# A nanobody against a Streptococcus equi protein

The target was a crAss001_48 related protein from Streptococcus equi, or possibly one domain of it. Its site combined a helical face, bearing both charged and hydrophobic side chains, with nearby strands and the C-terminal tail.

Target sequence: MMFKKRIKDGKNHAIITGGAGYKTEDNKMKPHQKRFVEEYRQLTQRLSKLDKMLKKYAQGTLGFEPDCPIRLLQEQRRVMSEYVDILEARAKFEGVDLE

Starting nanobody: EVQLVESGGGLVQAGGSLRLFCAASGFTLSDYLAAWLRQAPGKRREWVALILRSGSTIYADSVKDRFTISRDNAKNTVSLQMNSLKPEDTAIYFCARDARSISLLWGQGTQVTVSS

The predicted pose of the binder on its target:
């Protein structure tokens, strides 16, 4: 397991490698990792737009009525949010910097 | 100020149970992915269980159906219930949360020893 130390908090910081191994500091982003980062970026952008629309709906400030039940869109938001959480967890295991 | 403190470790017979606790201070634990890791003597540190911000849980195959990670948001703690313990579960157990970039923060660990 490859560890990146941080001293500010008085704790050691480390990279999780998904139980199969560890990553080195010389990792370059492979094509599938670039696709992973782009998937994450697109998902977070779409989630942000959905979240904003749902907030306006709840406040009564949305300028149109959605074509599908609002409960279904709320469920879509929940699923997308969990997918974001999974991608962020995968990034830790795979050594992919999403920032 | 940011701290994770593990407790509840000890010596237990094979087939027994033990519950570990991790107290977080200086931050709201439910805002982060939290994990239990372990390191057996002479071995690499390995992940054991994750709890996502959503509350969804994920386990390493070696502990699935025997260990349960859970989070108590009111107490700002995460715990690990360990059942049907085996000698190969002997390790130092660490509580962790995600940190900036690809790093983690973890505590000092708590020793679990499973005797046959």
């Amino acid at each position: 397991m490859m560890f990146k130390k941080r001293i500010k908090d008085g704790k050691n910081h480390a990279i999780i490698t998904g139980g199969a191994g560890y990553k080195t500091e010389d990792n370059k982003m492979k094509p599938h990792q670039k696709r992973f980062v782009e998937e994450y970026r697109q998902l977070t952008q779409r989630l942000s737009k959905l979240d904003k629309m749902l907030k306006k709906y709840a406040q009564g400030t949305l300028g149109f009525e959605p074509d599908c039940p609002i409960r279904l869109l709320q469920e879509q938001r929940r699923v997308m949010s969990e997918y974001v959480d999974i991608l962020e967890a995968r990034a830790k295991f795979e050594g992919v910097d999403l920032e | 100020e940011v701290q994770l403190v593990e407790s509840g470790g000890g010596l237990v017979q094979a087939g027994g149970s033990l519950r570990l606790f991790c107290a977080a201070s200086g931050f709201t634990l439910s805002d982060y992915l939290a994990a239990w890791l372990r390191q057996a003597p002479g071995k690499r540190r390995e992940w054991v269980a994750l709890i996502l911000r959503s509350g969804s849980t994920i386990y390493a195959d070696s502990v699935k159906d025997r260990f349960t990670i859970s989070r108590d948001n009111a107490k700002n703690t995460v715990s690990l219930q360990m059942n049907s313990l085996k000698p190969e579960d002997t390790a130092i157990y660490f509580c962790a949360r995600d940190a900036r970039s690809i790093s983690l923060l973890w505590g000092q660990g708590t020793q679990v020893t499973v005797s046959s």

Residues are numbered sequentially along each chain, not by an antibody scheme. All structures and outcomes here were predicted by computation, and none was measured.

## CDR2 and CDR3 along the helix

The first design combined S54E and S101Y. Binder Ser54 had made a backbone hydrogen bond with target Asp85, and binder Ser101 had bonded to target Lys92 and Asp97. Predicted binding was reduced, and no reliable pose emerged. One or both positions may have needed a small residue.

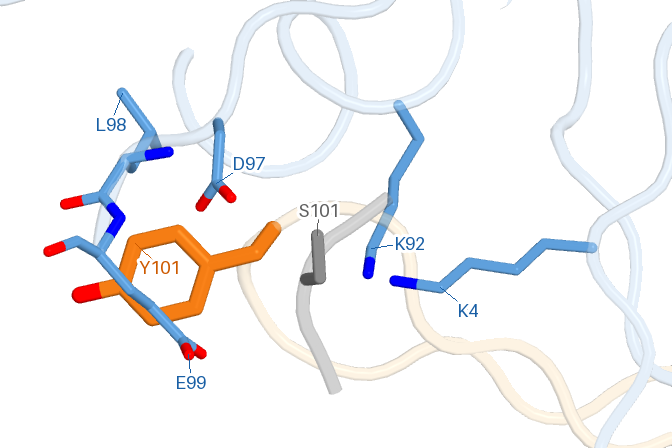
S101Y near target Lys92 and Asp97, with the old side chain gray, the new one orange and target residues blue. These views use one predicted model apiece and draw its polar contacts as dashes; the description keeps to bonds found in a majority of the models.

L52N and A99W replaced a leucine resting against target Asp85 and an alanine sharing a backbone hydrogen bond with target Lys92. This was a poorer predicted binder. Its placement was uncertain, perhaps through lost leucine packing or crowding by tryptophan.

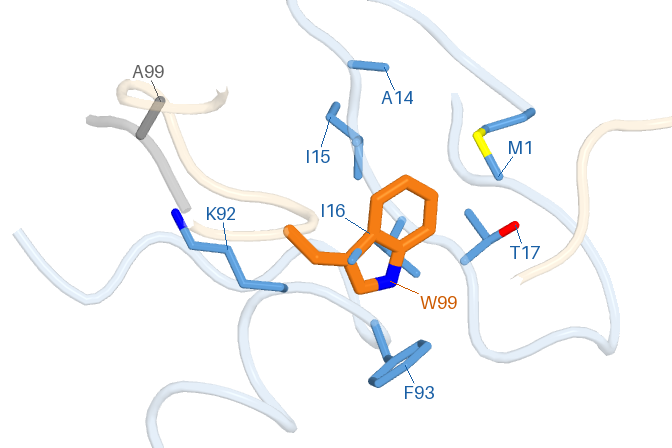
A99W near target Ile16, Lys92 and Phe93.

L52Y and S101T altered the same leucine and the serine bonded to target Lys92 and Asp97. The modelled interaction got weaker. No dependable contacts showed whether the aromatic ring or threonine's extra methyl was responsible.

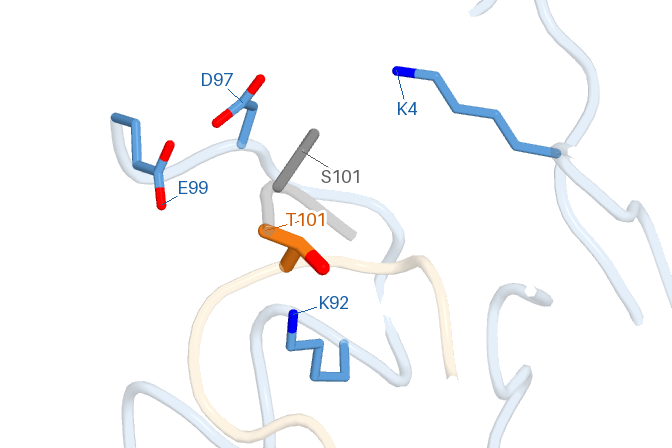
S101T near target Lys92, Asp97 and Glu99.

S54D and S56R placed charges where serines had bonded to target Asp85 and Glu82, respectively. The design was predicted to bind worse and had no clear pose. The acidic helix may have repelled the new aspartate, although neither edit was tested alone.

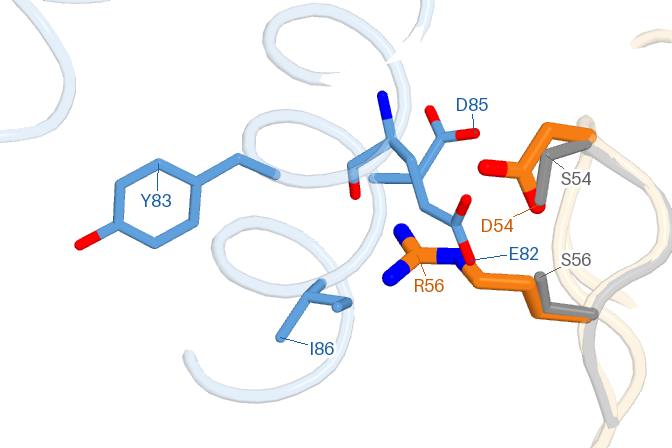
S54D and S56R beside target Glu82 and Asp85.

S56G and A99D changed the serine bonded to target Glu82 and the alanine bonded to target Lys92. Predicted binding was reduced, so the starting nanobody remained the working design. The pose was unresolved; a lost hydroxyl or a partly buried carboxylate could have been costly.

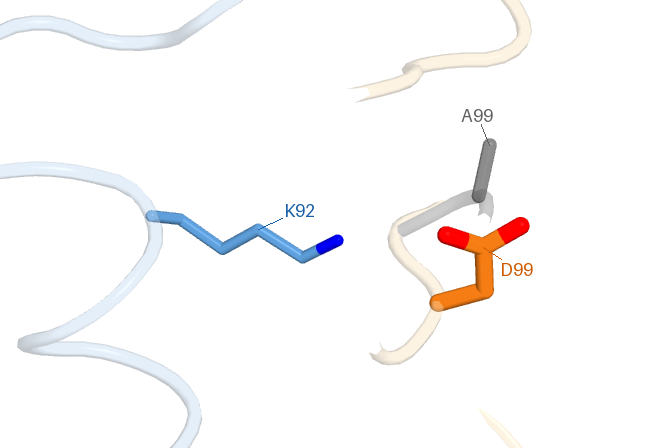
A99D beside target Lys92.

## CDR3 at the strands, and the CDR2 turn

R100K and S103Y exchanged an arginine that grazed target Lys92 and Glu99 and a serine with a backbone hydrogen bond to that lysine. The result was a better predicted binder and became the working design. In a shifted pose, binder Tyr103 kept the bond and lay against target Ile15, while binder Lys100 made little contact. Aromatic packing on the strand plausibly helped, though the edits were not separated.

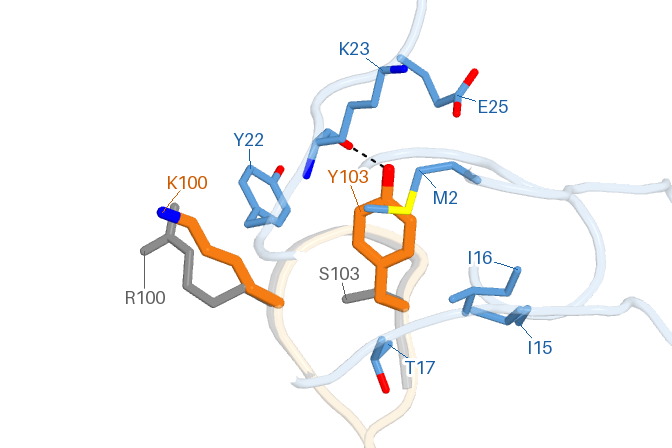
S103Y and R100K with target Ile15, Ile16 and Thr17.

Y103H and L104M replaced that tyrosine on target Ile15 and a leucine lacking a consistent partner. Predicted binding was essentially unchanged, and neither edit was kept. The pose moved, bringing binder His103 against target His13 and binder Met104 against target Ile16 and Lys92. These contacts may have merely offset the lost tyrosine packing.

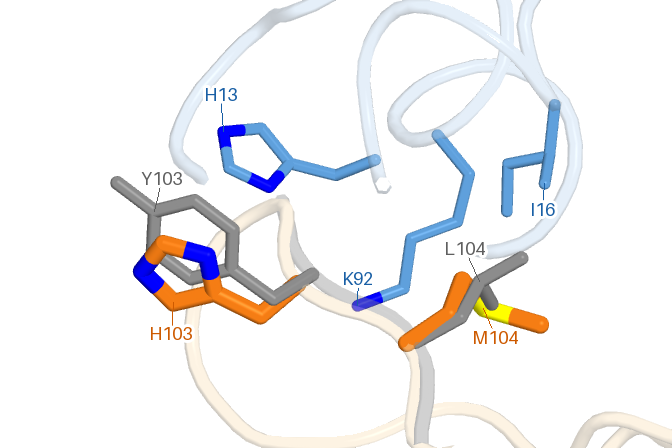
Y103H and L104M with target His13, Ile16 and Lys92.

I102N and Y103E substituted the isoleucine lying along target Gly95, Val96 and Asp97 and the tyrosine on target Ile15. The modelled interaction got weaker. The binder could not be placed reliably, possibly because both edits removed hydrophobic surface from CDR3.

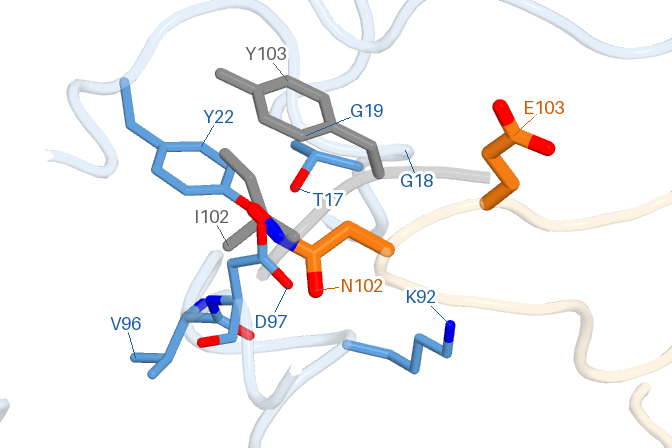
I102N and Y103E near target Lys92, Val96 and Asp97.

S54Y and L105R changed a serine then bonded to target Glu82 and Asp85 and a leucine without a stable contact. The design was predicted to bind about equally well and was set aside. In an altered pose, binder Tyr54 covered target Ser81, Glu82 and Asp85, while binder Arg105 only brushed the target. Binder Ser56 lost its bond to target Glu82, perhaps cancelling gains elsewhere.

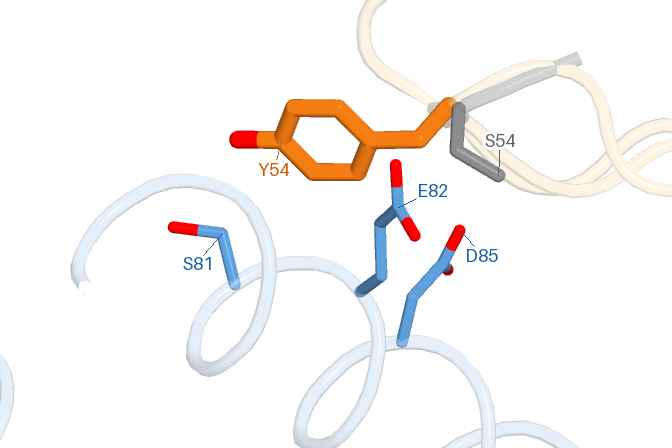
S54Y beside target Ser81, Glu82 and Asp85.

## The helical face and its flanks

L33M and L104M replaced a CDR1 leucine touching target Ala89 and a CDR3 leucine with no regular partner. Predicted binding was improved, and both edits entered the working design. Binder Met33 still touched target Ala89, and binder Met104 lightly met target Ala14, Ile16 and Lys92. Flexible methionines may have fitted better, but these contacts explained little.

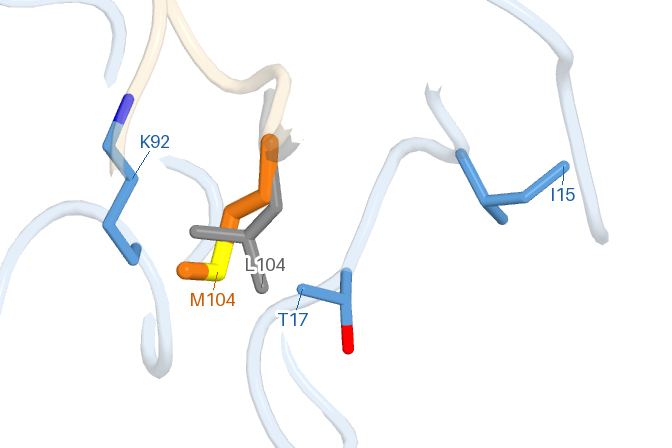
L104M near target Ile15, Thr17 and Lys92.

L50Q and S56R changed a framework leucine that skimmed target Ala89 and Phe93 and the serine bonded to target Glu82. The modelled interaction got much stronger, and this became the working design. Binder Arg56 lay against target Glu82 and formed a salt bridge with it, while binder Gln50 hardly touched the helix. As the pose shifted, binder Met33 and Leu52 gained helix contacts, although CDR3 lost some hydrogen bonding. Charge pairing was a likely contributor. Yet S56R had fared worse alongside S54D, so its value probably depended on its neighbours, and L50Q may have shared the credit.

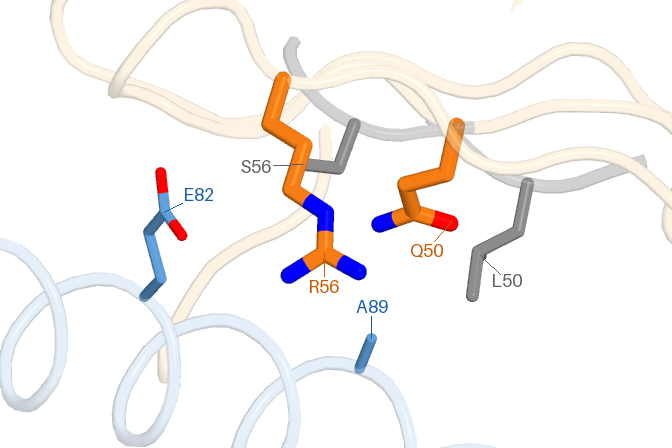
S56R and L50Q with target Glu82 and Ala89.

M33I and L105I replaced the methionine now spanning target Asp85, Glu88 and Ala89 and the leucine now against target His13. This was a far poorer predicted binder, with no trustworthy pose. Isoleucine branches close to the backbone and may have fitted badly at either site.

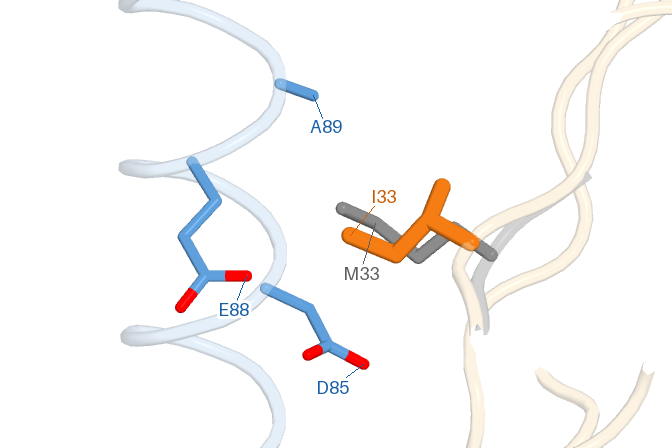
M33I beside target Asp85, Glu88 and Ala89.

## CDR2 around target Glu82

R56K and K100Y exchanged the arginine paired with target Glu82 and a lysine that had a backbone hydrogen bond to target Glu88 and touched target Leu98 and Glu99. Predicted binding was sharply reduced, and the geometry became uncertain. Lysine may not have reproduced arginine's broad contact, or tyrosine may have cost a useful charge near the acidic tail.

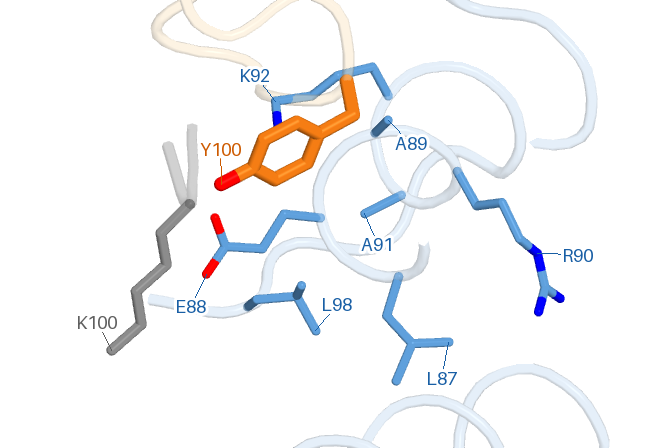
K100Y near target Glu88, Lys92 and Leu98.

S54A and R56Y replaced the serine hydrogen-bonded and the arginine salt-bridged to target Glu82. The design was predicted to bind far worse. It had no settled pose, plausibly because that carboxylate lost both partners.

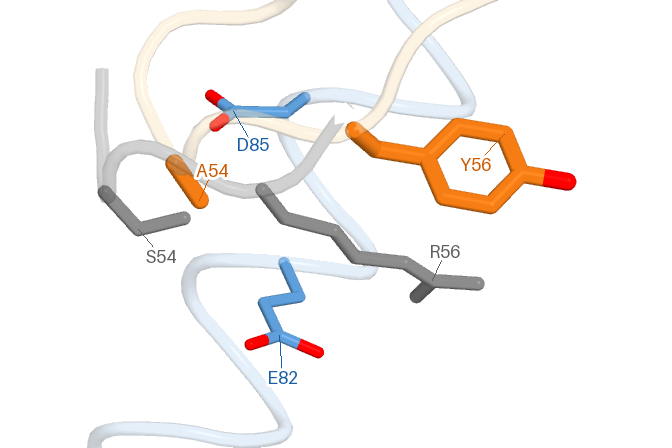
S54A and R56Y beside target Glu82 and Asp85.

L52Q and Y103Q altered the leucine over target Glu82, Asp85 and Ile86 and the tyrosine now among target Arg6, Lys8, His13 and Ile15. The modelled interaction got much weaker. New contacts could not be assigned, but polar glutamine was probably a poor packing substitute at one or both sites.

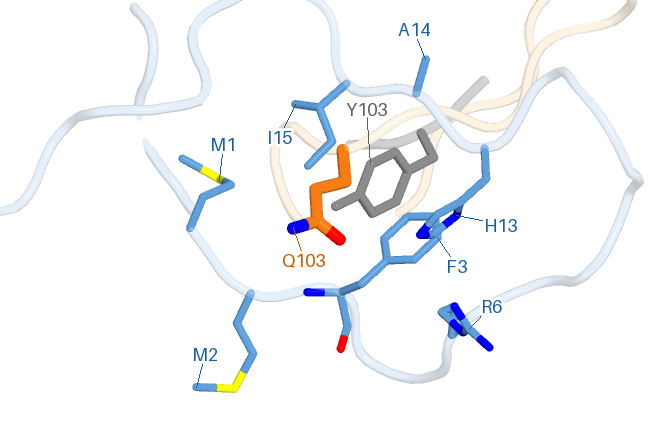
Y103Q near target Arg6, His13 and Ile15.

L52H and S54A changed that same leucine on the helix and the serine bonded to target Glu82. Predicted binding was greatly reduced, without a credible pose. Histidine's polar ring, the missing hydroxyl or both may have been responsible.

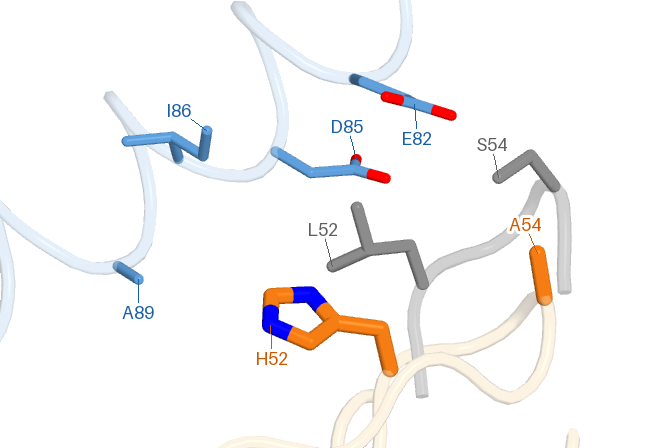
L52H and S54A with target Glu82, Asp85 and Ile86.

## The interface as a whole

The best design carried L33M, L50Q, S56R, R100K, S103Y and L104M. It was a far better predicted binder than the starting nanobody, and its interface was modelled with confidence.

Final sequence: EVQLVESGGGLVQAGGSLRLFCAASGFTLSDYMAAWLRQAPGKRREWVAQILRSGRTIYADSVKDRFTISRDNAKNTVSLQMNSLKPEDTAIYFCARDAKSIYMLWGQGTQVTVSS

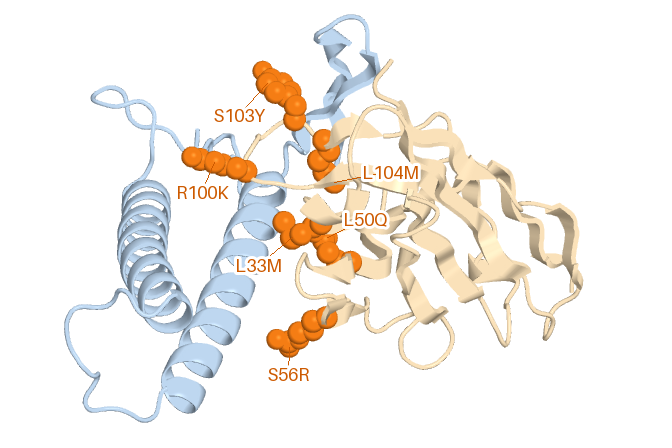
The final complex, with the target pale blue, the binder pale orange and side chains differing from the start as orange spheres.

The predictions favored positive charge facing the acidic helix: binder Arg56 at target Glu82, and binder Arg53 at target Asp85 and Glu88. Binder Ser54 added a hydrogen bond, while binder Met33, Leu52 and Trp47 supplied nonpolar packing along that helix. CDR3 held target Lys92 through backbone hydrogen bonds and a salt bridge from binder Asp98. The target's strands and tail suited Lys100 and a hydrophobic or aromatic run from Ile102 to Trp106 in the binder.

The predictions disfavored acidic residues at binder positions 54, 99 and 103, replacement of binder Leu52, enlargement of binder Ala99 or Ser101, and loss of binder Arg56 once it was paired. Because every design carried paired edits, these preferences were inferences from combinations.